# Recognition of a molybdopterin synthase sulfur carrier subunit by an antibody Fv

The target is the molybdopterin synthase sulfur carrier subunit from Gammaproteobacteria.

Target sequence: MITVLFFAKYRELLGTEQLQLEAESFSSVRDIAQHLSQQGSEWHSIFEQANTMVAVNQKMAKLDSPIQDGDELAFFPPVTGG

Starting Fv, numbered sequentially along each chain: VH: EVQLEQSGAELMKPGASVKISCKATGYTFTNNDSEWIKQRPGHSLEWIGEIDIEDGSAYYNEKVKGKVTFTADASSNTAYMQLSSLTSEDSAVYYCARNYDNTVYWGQGTTLTVSS VL: DIELTQSPATLSVTPGDSVSLSCRASQSVDFFLHWYQQKSHESPRLLIKYTDELDSGIPSRFSGSGSGTDFTLSINSVETEDFGVYFCQQGLELPYTFGGGTKLDIK

The predicted pose of the binder on its target:
């Protein structure tokens, strides 16, 4: 299983702070982002913007970053003045 | 050069309303969110909320419920914050801020003075 | 709301001294802790994001450390342009909150 966490306004927008995904269907952060973006308009809005940040196991990551079973992904907005 | 230009200082009476603007210039932003921050003299910073300039969606600090309304004009890349029913507690410097290129740009601040 | 407590409130130093500023959160903010500098009559300036990542253009004498609830901003060999107020801010959840600030004074 892969754990996906959401922070800040993404929690508010999606109404959830986490979800679980079957690891065998995904090999990279991009695969997960593409899958989640198709879940609805709120989900699409988060992942179609180039500025959404991602971390894997508490380290800053990129869309091409590989993922493995047991990984924890976090999606969050860029740092702002608030 | 990226710049956030805020509207000028305001001197207001209690009970009035005021609208502060924040215009972004310099080029295309990848983050559409405009943040609003309050700072009373000698005090810390307080996050008021944010608005997405393009779609108008907004998030407010619960502490400003009923006090603050955000609007935006996407064509001019300008965010607005309206404060209503002004009291002396609203006297502060108000900042707008936006992320660009993995850093944060701040407006110059707008001083609001509410006096009877 | 997540409360951030900064200490000390004021720190008086001579240029060339090294200092550490503390920020403690009322609950874990993971690594979503940012530091800002504000000089008199100026807008805040982002220094450090995500606990320990220097913002672009910030001198290497600044550094951040910590995790969870306890965070530190360190300045190695304070320069005259470093005097001002330093704020921490959590970005984990809404509403975003700031610490009360630490004033860095010359003496």
């Amino acid at each position: 299983m892969i754990t996906v966490l959401f922070f800040a306004k993404y929690r508010e927008l999606l109404g959830t702070e986490q979800l679980q995904l079957e690891a065998e269907s995904f090999s990279s952060v991009r695969d997960i982002a593409q899958h989640l973006s198709q879940q609805g308009s709120e989900w699409h809005s988060i992942f179609e913007q180039a500025n959404t940040m991602v971390a894997v196991n508490q380290k800053m990551a990129k869309l091409d970053s590989p993922i493995q079973d047991g990984d924890e992904l976090a999606f969050f907005p860029p740092v702002t003045g608030g | 050069e990226v710049q956030l230009e805020q509207s000028g200082a305001e001197l207001m009476k209690p009970g009035a309303s005021v609208k502060i603007s924040c215009k972004a210039t310099g080029y295309t932003f990848t983050n559409n969110d405009s943040e609003w921050i309050k700072q009373r003299p000698g005090h810390s910073l307080e996050w008021i909320g944010e608005i997405d300039i393009e779609d108008g969606s907004a998030y407010y600090n619960e502490k400003v419920k009923g006090k603050v309304t955000f609007t935006a004009d996407a064509s001019s890349n300008t965010a607005y914050m309206q404060l209503s029913s002004l009291t002396s507690e609203d006297s502060a410097v108000y900042y707008c801020a936006r992320n660009y290129d993995n850093t944060v740009y701040w407006g110059q601040g707008t001083t609001l003075t509410v006096s009877s | 709301d997540i409360e951030l407590t900064q200490s000390p409130a004021t720190l008086s130093v001579t240029p060339g001294d090294s200092v550490s500023l503390s920020c403690r959160a009322s609950q874990s903010v993971d690594f979503f802790l940012h530091w800002y500098q504000q000089k008199s009559h100026e807008s805040p300036r982002l220094l450090i994001k995500y606990t320990d990542e220097l913002d672009s253009g910030i001198p290497s004498r600044f550094s951040g450390s910590g995790s969870g609830t306890d965070f530190t901003l360190s300045i190695n060999s304070v320069e005259t342009e470093d005097f001002g107020v330093y704020f921490c801010q959590q970005g984990l959840e809404l509403p975003y909150t700031f610490g009360g600030g630490t004033k860095l004074d010359i003496k």

All structures and binding outcomes here are computed predictions, not measurements.

## The target's A8–L13 segment and C-terminal tail

Round 1 combines VH N31D with VL L94K, and predicted affinity decreases. In the starting design, VH N31 rests against target N51, and VL L94 against target A8 and K9. The variant cannot be placed reliably on the target. A lysine beside target K9 could be repelled, but either mutation may be responsible. The starting Fv remains the working design.

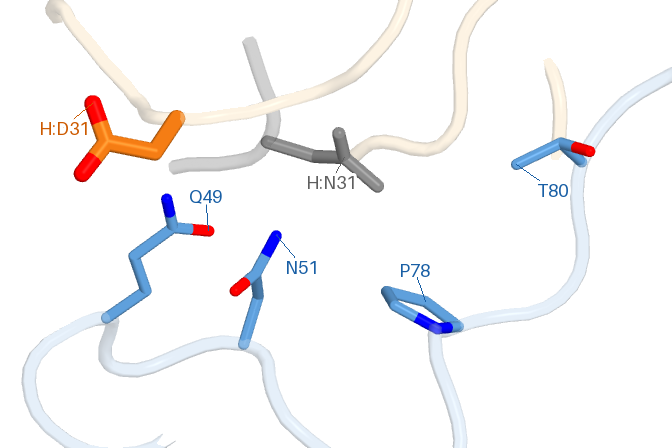
VH N31D near target Q49, N51, P78 and T80, overlaid on the earlier pose, with the old side chain gray, the new one orange and target residues blue. Only one of the repeated predictions is pictured each time, with dashes for its possible hydrogen bonds; some don't hold up in repeat predictions, and the text doesn't count them.

With VH Y59D and VL Y96H, round 2 is predicted to bind far more weakly. VH Y59 lies along target K9 and E12, while VL Y96 touches target A8 and G82. No dependable pose emerges for the variant. Both replacements are smaller and more polar, so lost packing is a plausible cause, and the aspartate might also repel target E12.

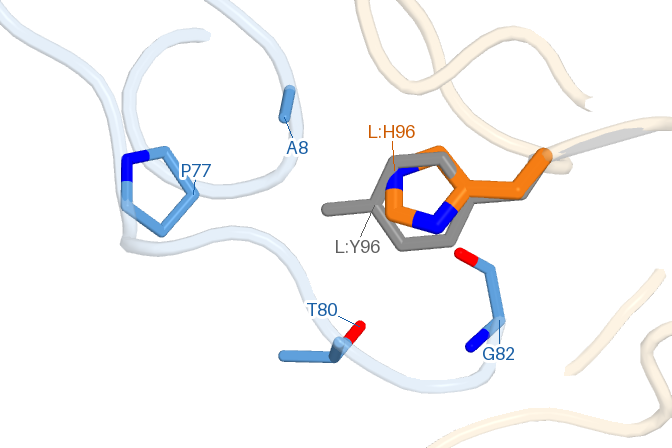
VL Y96H, overlaid on the earlier pose, with target A8, P77, T80 and G82.

Round 3, VL L92D/Y96W, ranks lower. VL L92 contacts target F7 and forms a backbone-to-backbone hydrogen bond with target A8. The new binding mode is uncertain. Aspartate would put a charge against a phenyl ring, and tryptophan might crowd the space by target A8 and G82, but the two effects cannot be separated.

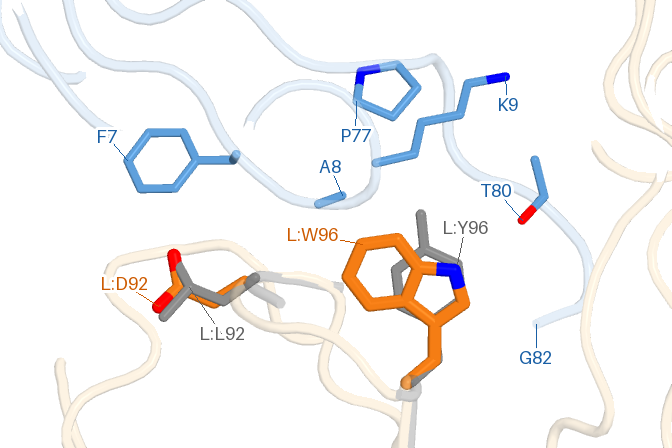
VL L92D/Y96W, overlaid on the earlier pose, with target F7, A8, K9, P77, T80 and G82.

In round 4, VH Y59W leaves predicted affinity about the same. The tryptophan keeps the contacts with target K9 and E12 and also reaches target L13. The site appears to have room for a larger ring without rewarding it, and the tyrosine stays.

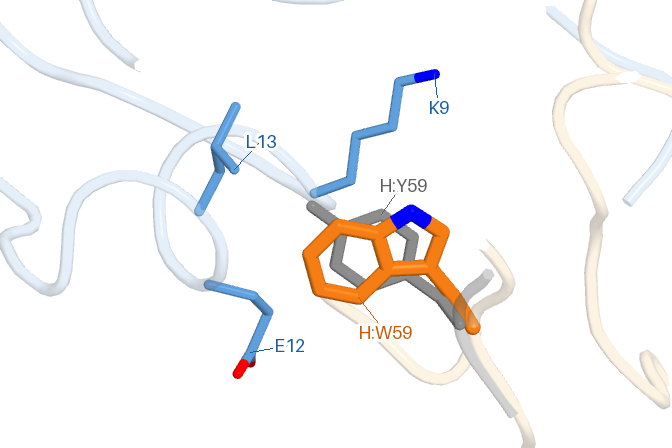
VH Y59W beside target K9, E12 and L13.

Round 5 tests VL Y96N alone, and predicted affinity falls. Asparagine still touches target G82 but no longer reaches target A8. VH Y59 also loses target K9 and E12, and VL Q89 trades its contact with target G82 for a hydrogen bond to the backbone of target T80. The tyrosine ring probably both fills space and steadies the surrounding interface, so it is kept.

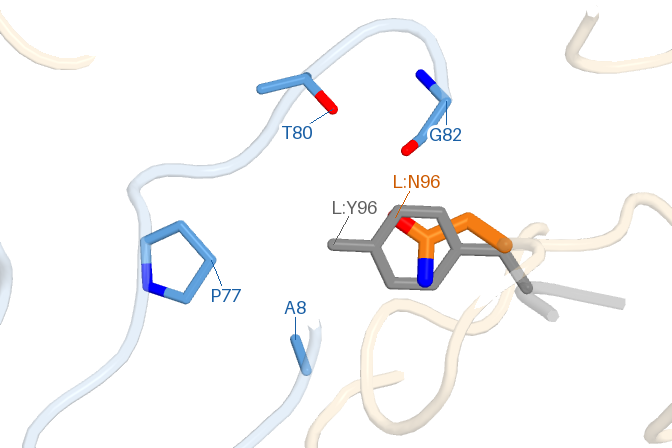
VL Y96N with target A8, P77, T80 and G82.

## The target's strand face and P78–T80 loop

VL F31M, in round 6, ranks about level with the working design and is not adopted. The phenylalanine spans target A55, Q58, M60 and F76, whereas methionine retains only F76. Elsewhere, VH N31 gains a hydrogen bond to target N51, and VH Y59 loses target E12. Either these shifts offset one another, or the ring's wider coverage contributes little.

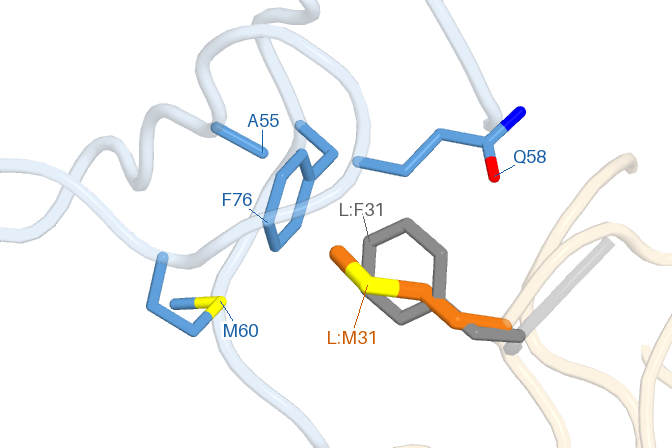
VL F31M with target A55, Q58, M60 and F76.

Round 7 introduces VH E35Y/Y59H and yields a poorer predicted binder. VH E35 sits against target T80, at the base of the tail that runs between VH and VL. The variant's pose is too uncertain to read. A tyrosine could obstruct that channel, although histidine may also cover target K9 and E12 less well than VH Y59 does.

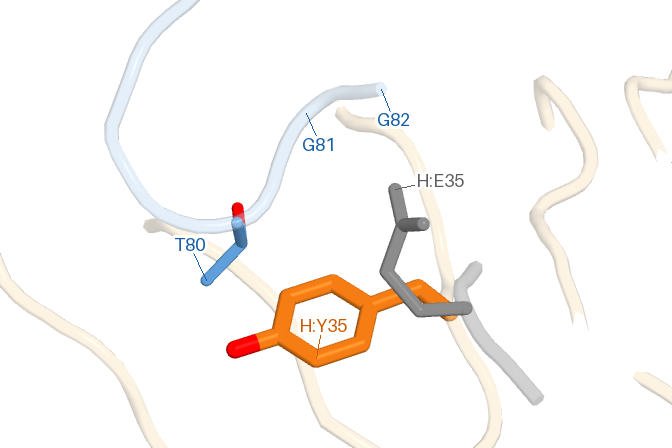
VH E35Y with target T80, G81 and G82.

For VH N99P/N102A in round 8, predicted affinity decreases. VH N99 touches target P78 and hydrogen-bonds to the backbone of target V79, while VH N102 only grazes target M53. Proline has no hydrogen-bond donor and could reshape CDR-H3. That makes it the likelier cause, though no trustworthy pose or single mutation confirms this.

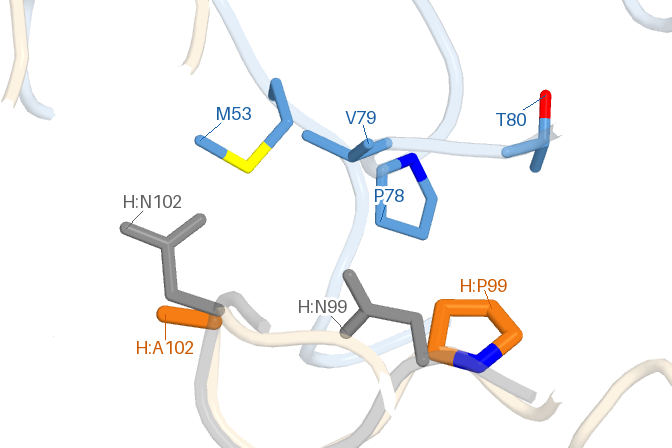
VH N99P/N102A with target M53, P78, V79 and T80.

Round 9 pairs VH T30I with VL F32W, and the variant is predicted to bind more weakly. VH T30 is peripheral, just brushing target N51, whereas VL F32 lies against target F7 and F76. Tryptophan may be too bulky for this aromatic patch, but the modelled complex is too doubtful to show it.

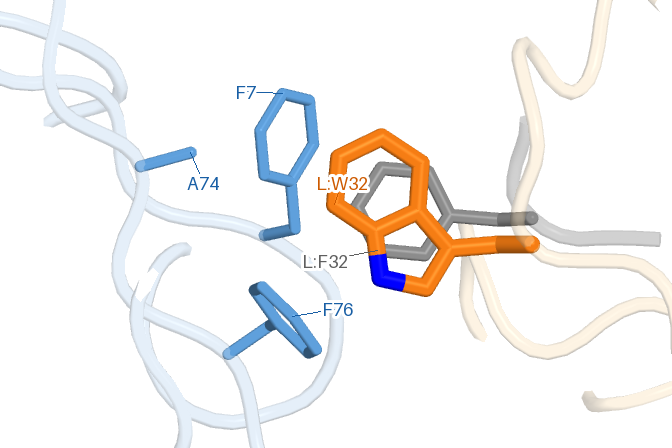
VL F32W with target F7, A74 and F76.

In round 10, VH D33E with VL Y50M ranks far lower. VH D33 forms a salt bridge with target K9. VL Y50 meets target F76 and hydrogen-bonds to the backbone of target V79. The variant has no well-defined placement. Glutamate keeps the charge but extends its reach, and methionine lacks both ring and hydroxyl, so either contact could suffer. The working design is still the starting Fv.

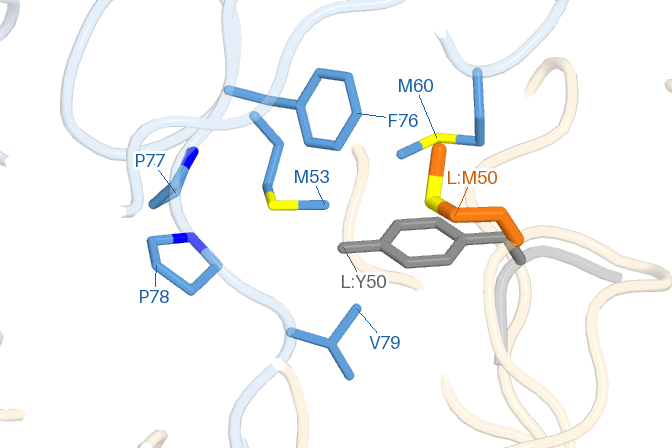
VL Y50M with target M53, M60, F76, P77, P78 and V79.

## Target F7 and the edges of the interface

Round 11 makes VL D30F/F32L, and predicted affinity rises sharply. VL D30 makes only glancing contact with target Q58, but phenylalanine there covers target L5, F7 and Q58. VL L32 preserves the contacts with target F7 and F76 using a smaller side chain. Replacing a charge with a nonpolar group plausibly buries more of this hydrophobic surface, and leucine may leave room for it. Neither mutation is tested alone, and both enter the working design.

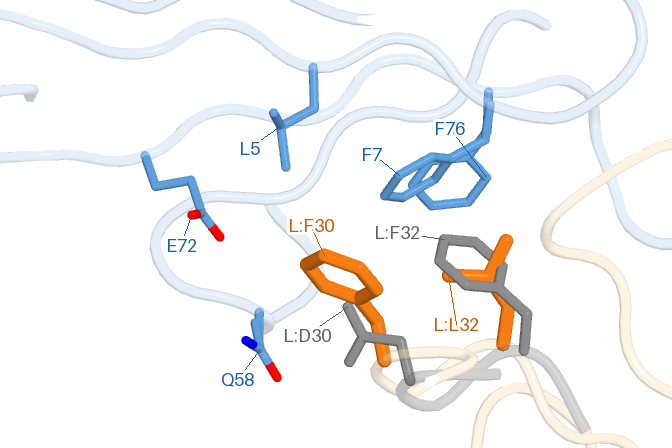
VL D30F/F32L with target L5, F7, Q58, E72 and F76.

VL L94R, in round 12, is a far poorer predicted binder. In the working design, the leucine touches target A8, K9 and E12. Arginine stays against K9 and forms a salt bridge with E12, but gives up A8. VL Q89 gains a hydrogen bond to the backbone of target G81, yet VH E50 loses its salt bridge with target K9, and VH Y59 loses target K9 and E12. A positive charge here seems to disrupt the network around the target lysine, which also fits round 1. The leucine stays.

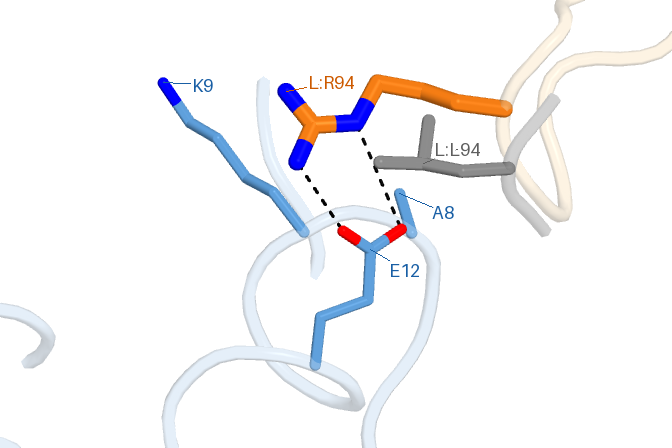
VL L94R with target A8, K9 and E12.

In round 13, VH T30D leaves predicted affinity essentially unchanged. A marginal contact with target N51 becomes a hydrogen bond from the binder's backbone. Such a bond at the rim probably competes with water and adds little, and the mutation is not carried forward.

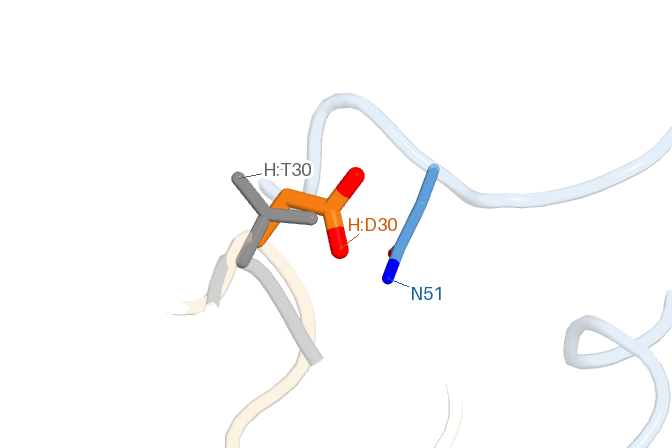
VH T30D beside target N51.

Round 14, VL F30I, is predicted to bind about as tightly as the working design. Isoleucine keeps target F7 and Q58 but falls short of target L5. This suggests that neither an aromatic ring nor the L5 contact is essential. The working design retains phenylalanine.

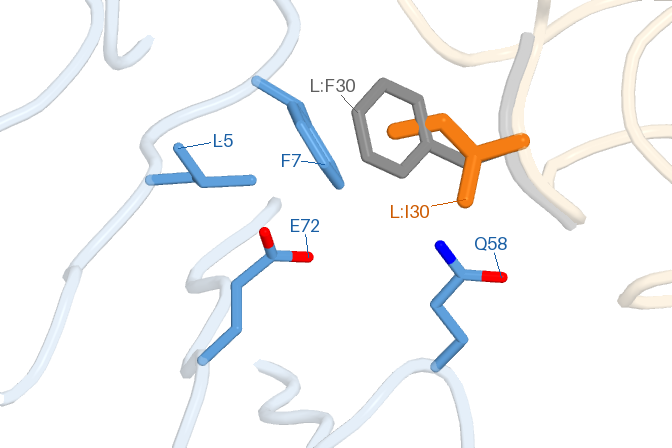
VL F30I with target L5, F7, Q58 and E72.

With VL L92A in round 15, predicted affinity increases. Alanine keeps both the contact with target F7 and the backbone hydrogen bond to target A8, while VL K49 comes into contact with target V79. The contacts do not clearly explain the gain, though a smaller side chain may let the surfaces settle together more easily. The mutation joins the working design.

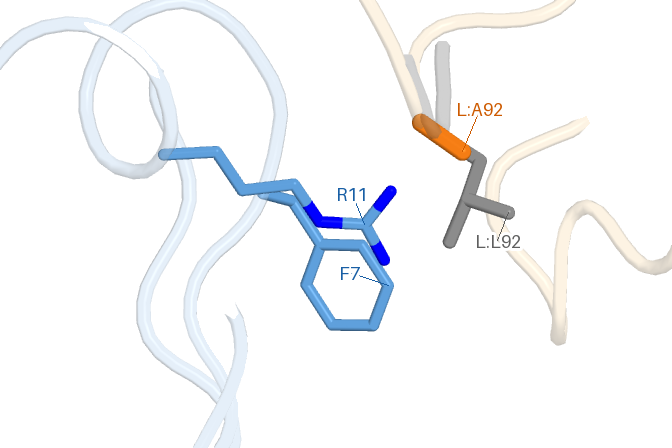
VL L92A with target F7 and R11.

Round 16 combines VH V104P with VL A92F and ranks lower. Valine contacts target V79 and T80, whereas proline only skims V79, and VL Y36 loses its hydrogen bond to the backbone of target T80. VL F92 keeps the contacts with target F7 and A8. The lost contacts suggest a looser hold on the tail, but added bulk at VL 92 may also contribute. Neither mutation is kept.

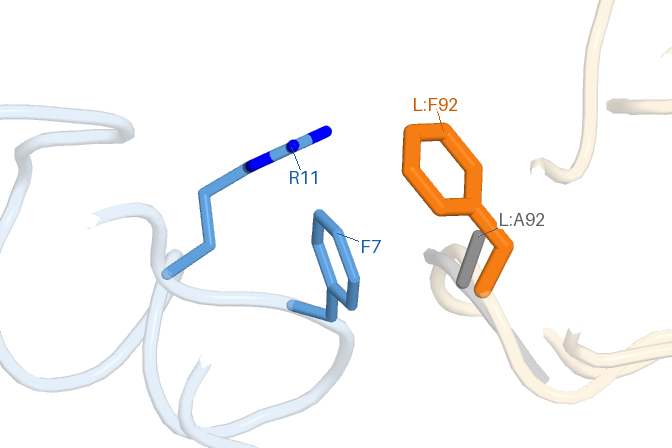
VL A92F with target F7 and R11.

## What the target asks of a binder

The best design is the starting Fv with VL D30F/F32L/L92A. It is predicted to bind far more tightly than the start, and its interface is modelled with confidence.

Final sequence: VH: EVQLEQSGAELMKPGASVKISCKATGYTFTNNDSEWIKQRPGHSLEWIGEIDIEDGSAYYNEKVKGKVTFTADASSNTAYMQLSSLTSEDSAVYYCARNYDNTVYWGQGTTLTVSS VL: DIELTQSPATLSVTPGDSVSLSCRASQSVFFLLHWYQQKSHESPRLLIKYTDELDSGIPSRFSGSGSGTDFTLSINSVETEDFGVYFCQQGAELPYTFGGGTKLDIK

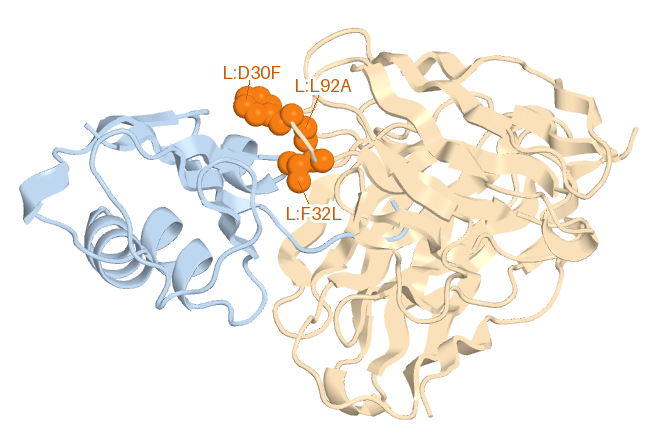
The final complex, with the target pale blue, the binder pale orange and side chains that differ from the start as orange spheres.

The predictions favor nonpolar cover over target F7 and F76. Phenylalanine or isoleucine serves at VL 30 alongside leucine at VL 32, and VL 31 accepts phenylalanine or methionine. At VL 92, alanine is preferred to leucine, with the backbone hydrogen bond to target A8 intact.

Around target K9, they favor keeping the salt bridges from VH D33 and E50, a large aromatic at VH 59 and leucine at VL 94. Nearby, VL E93 pairs with target R11.

The target's V79–G82 tail is held by backbone hydrogen bonds from VH N99 and VL Y36, Y50 and Q89. VH V104 and VL Y96 pack against it, as do framework residues such as VH W47 and VL F98. Every variant that alters a residue contacting this tail ranks lower, though most carry a second mutation.

The clearest things to avoid are arginine at VL 94 and asparagine at VL 96. Prolines in CDR-H3 and tryptophan at VL 32 are also suspect, but only from paired mutations. An added salt bridge or rim hydrogen bond does not by itself raise predicted affinity, and the models favor a closer nonpolar fit that leaves the existing polar network in place.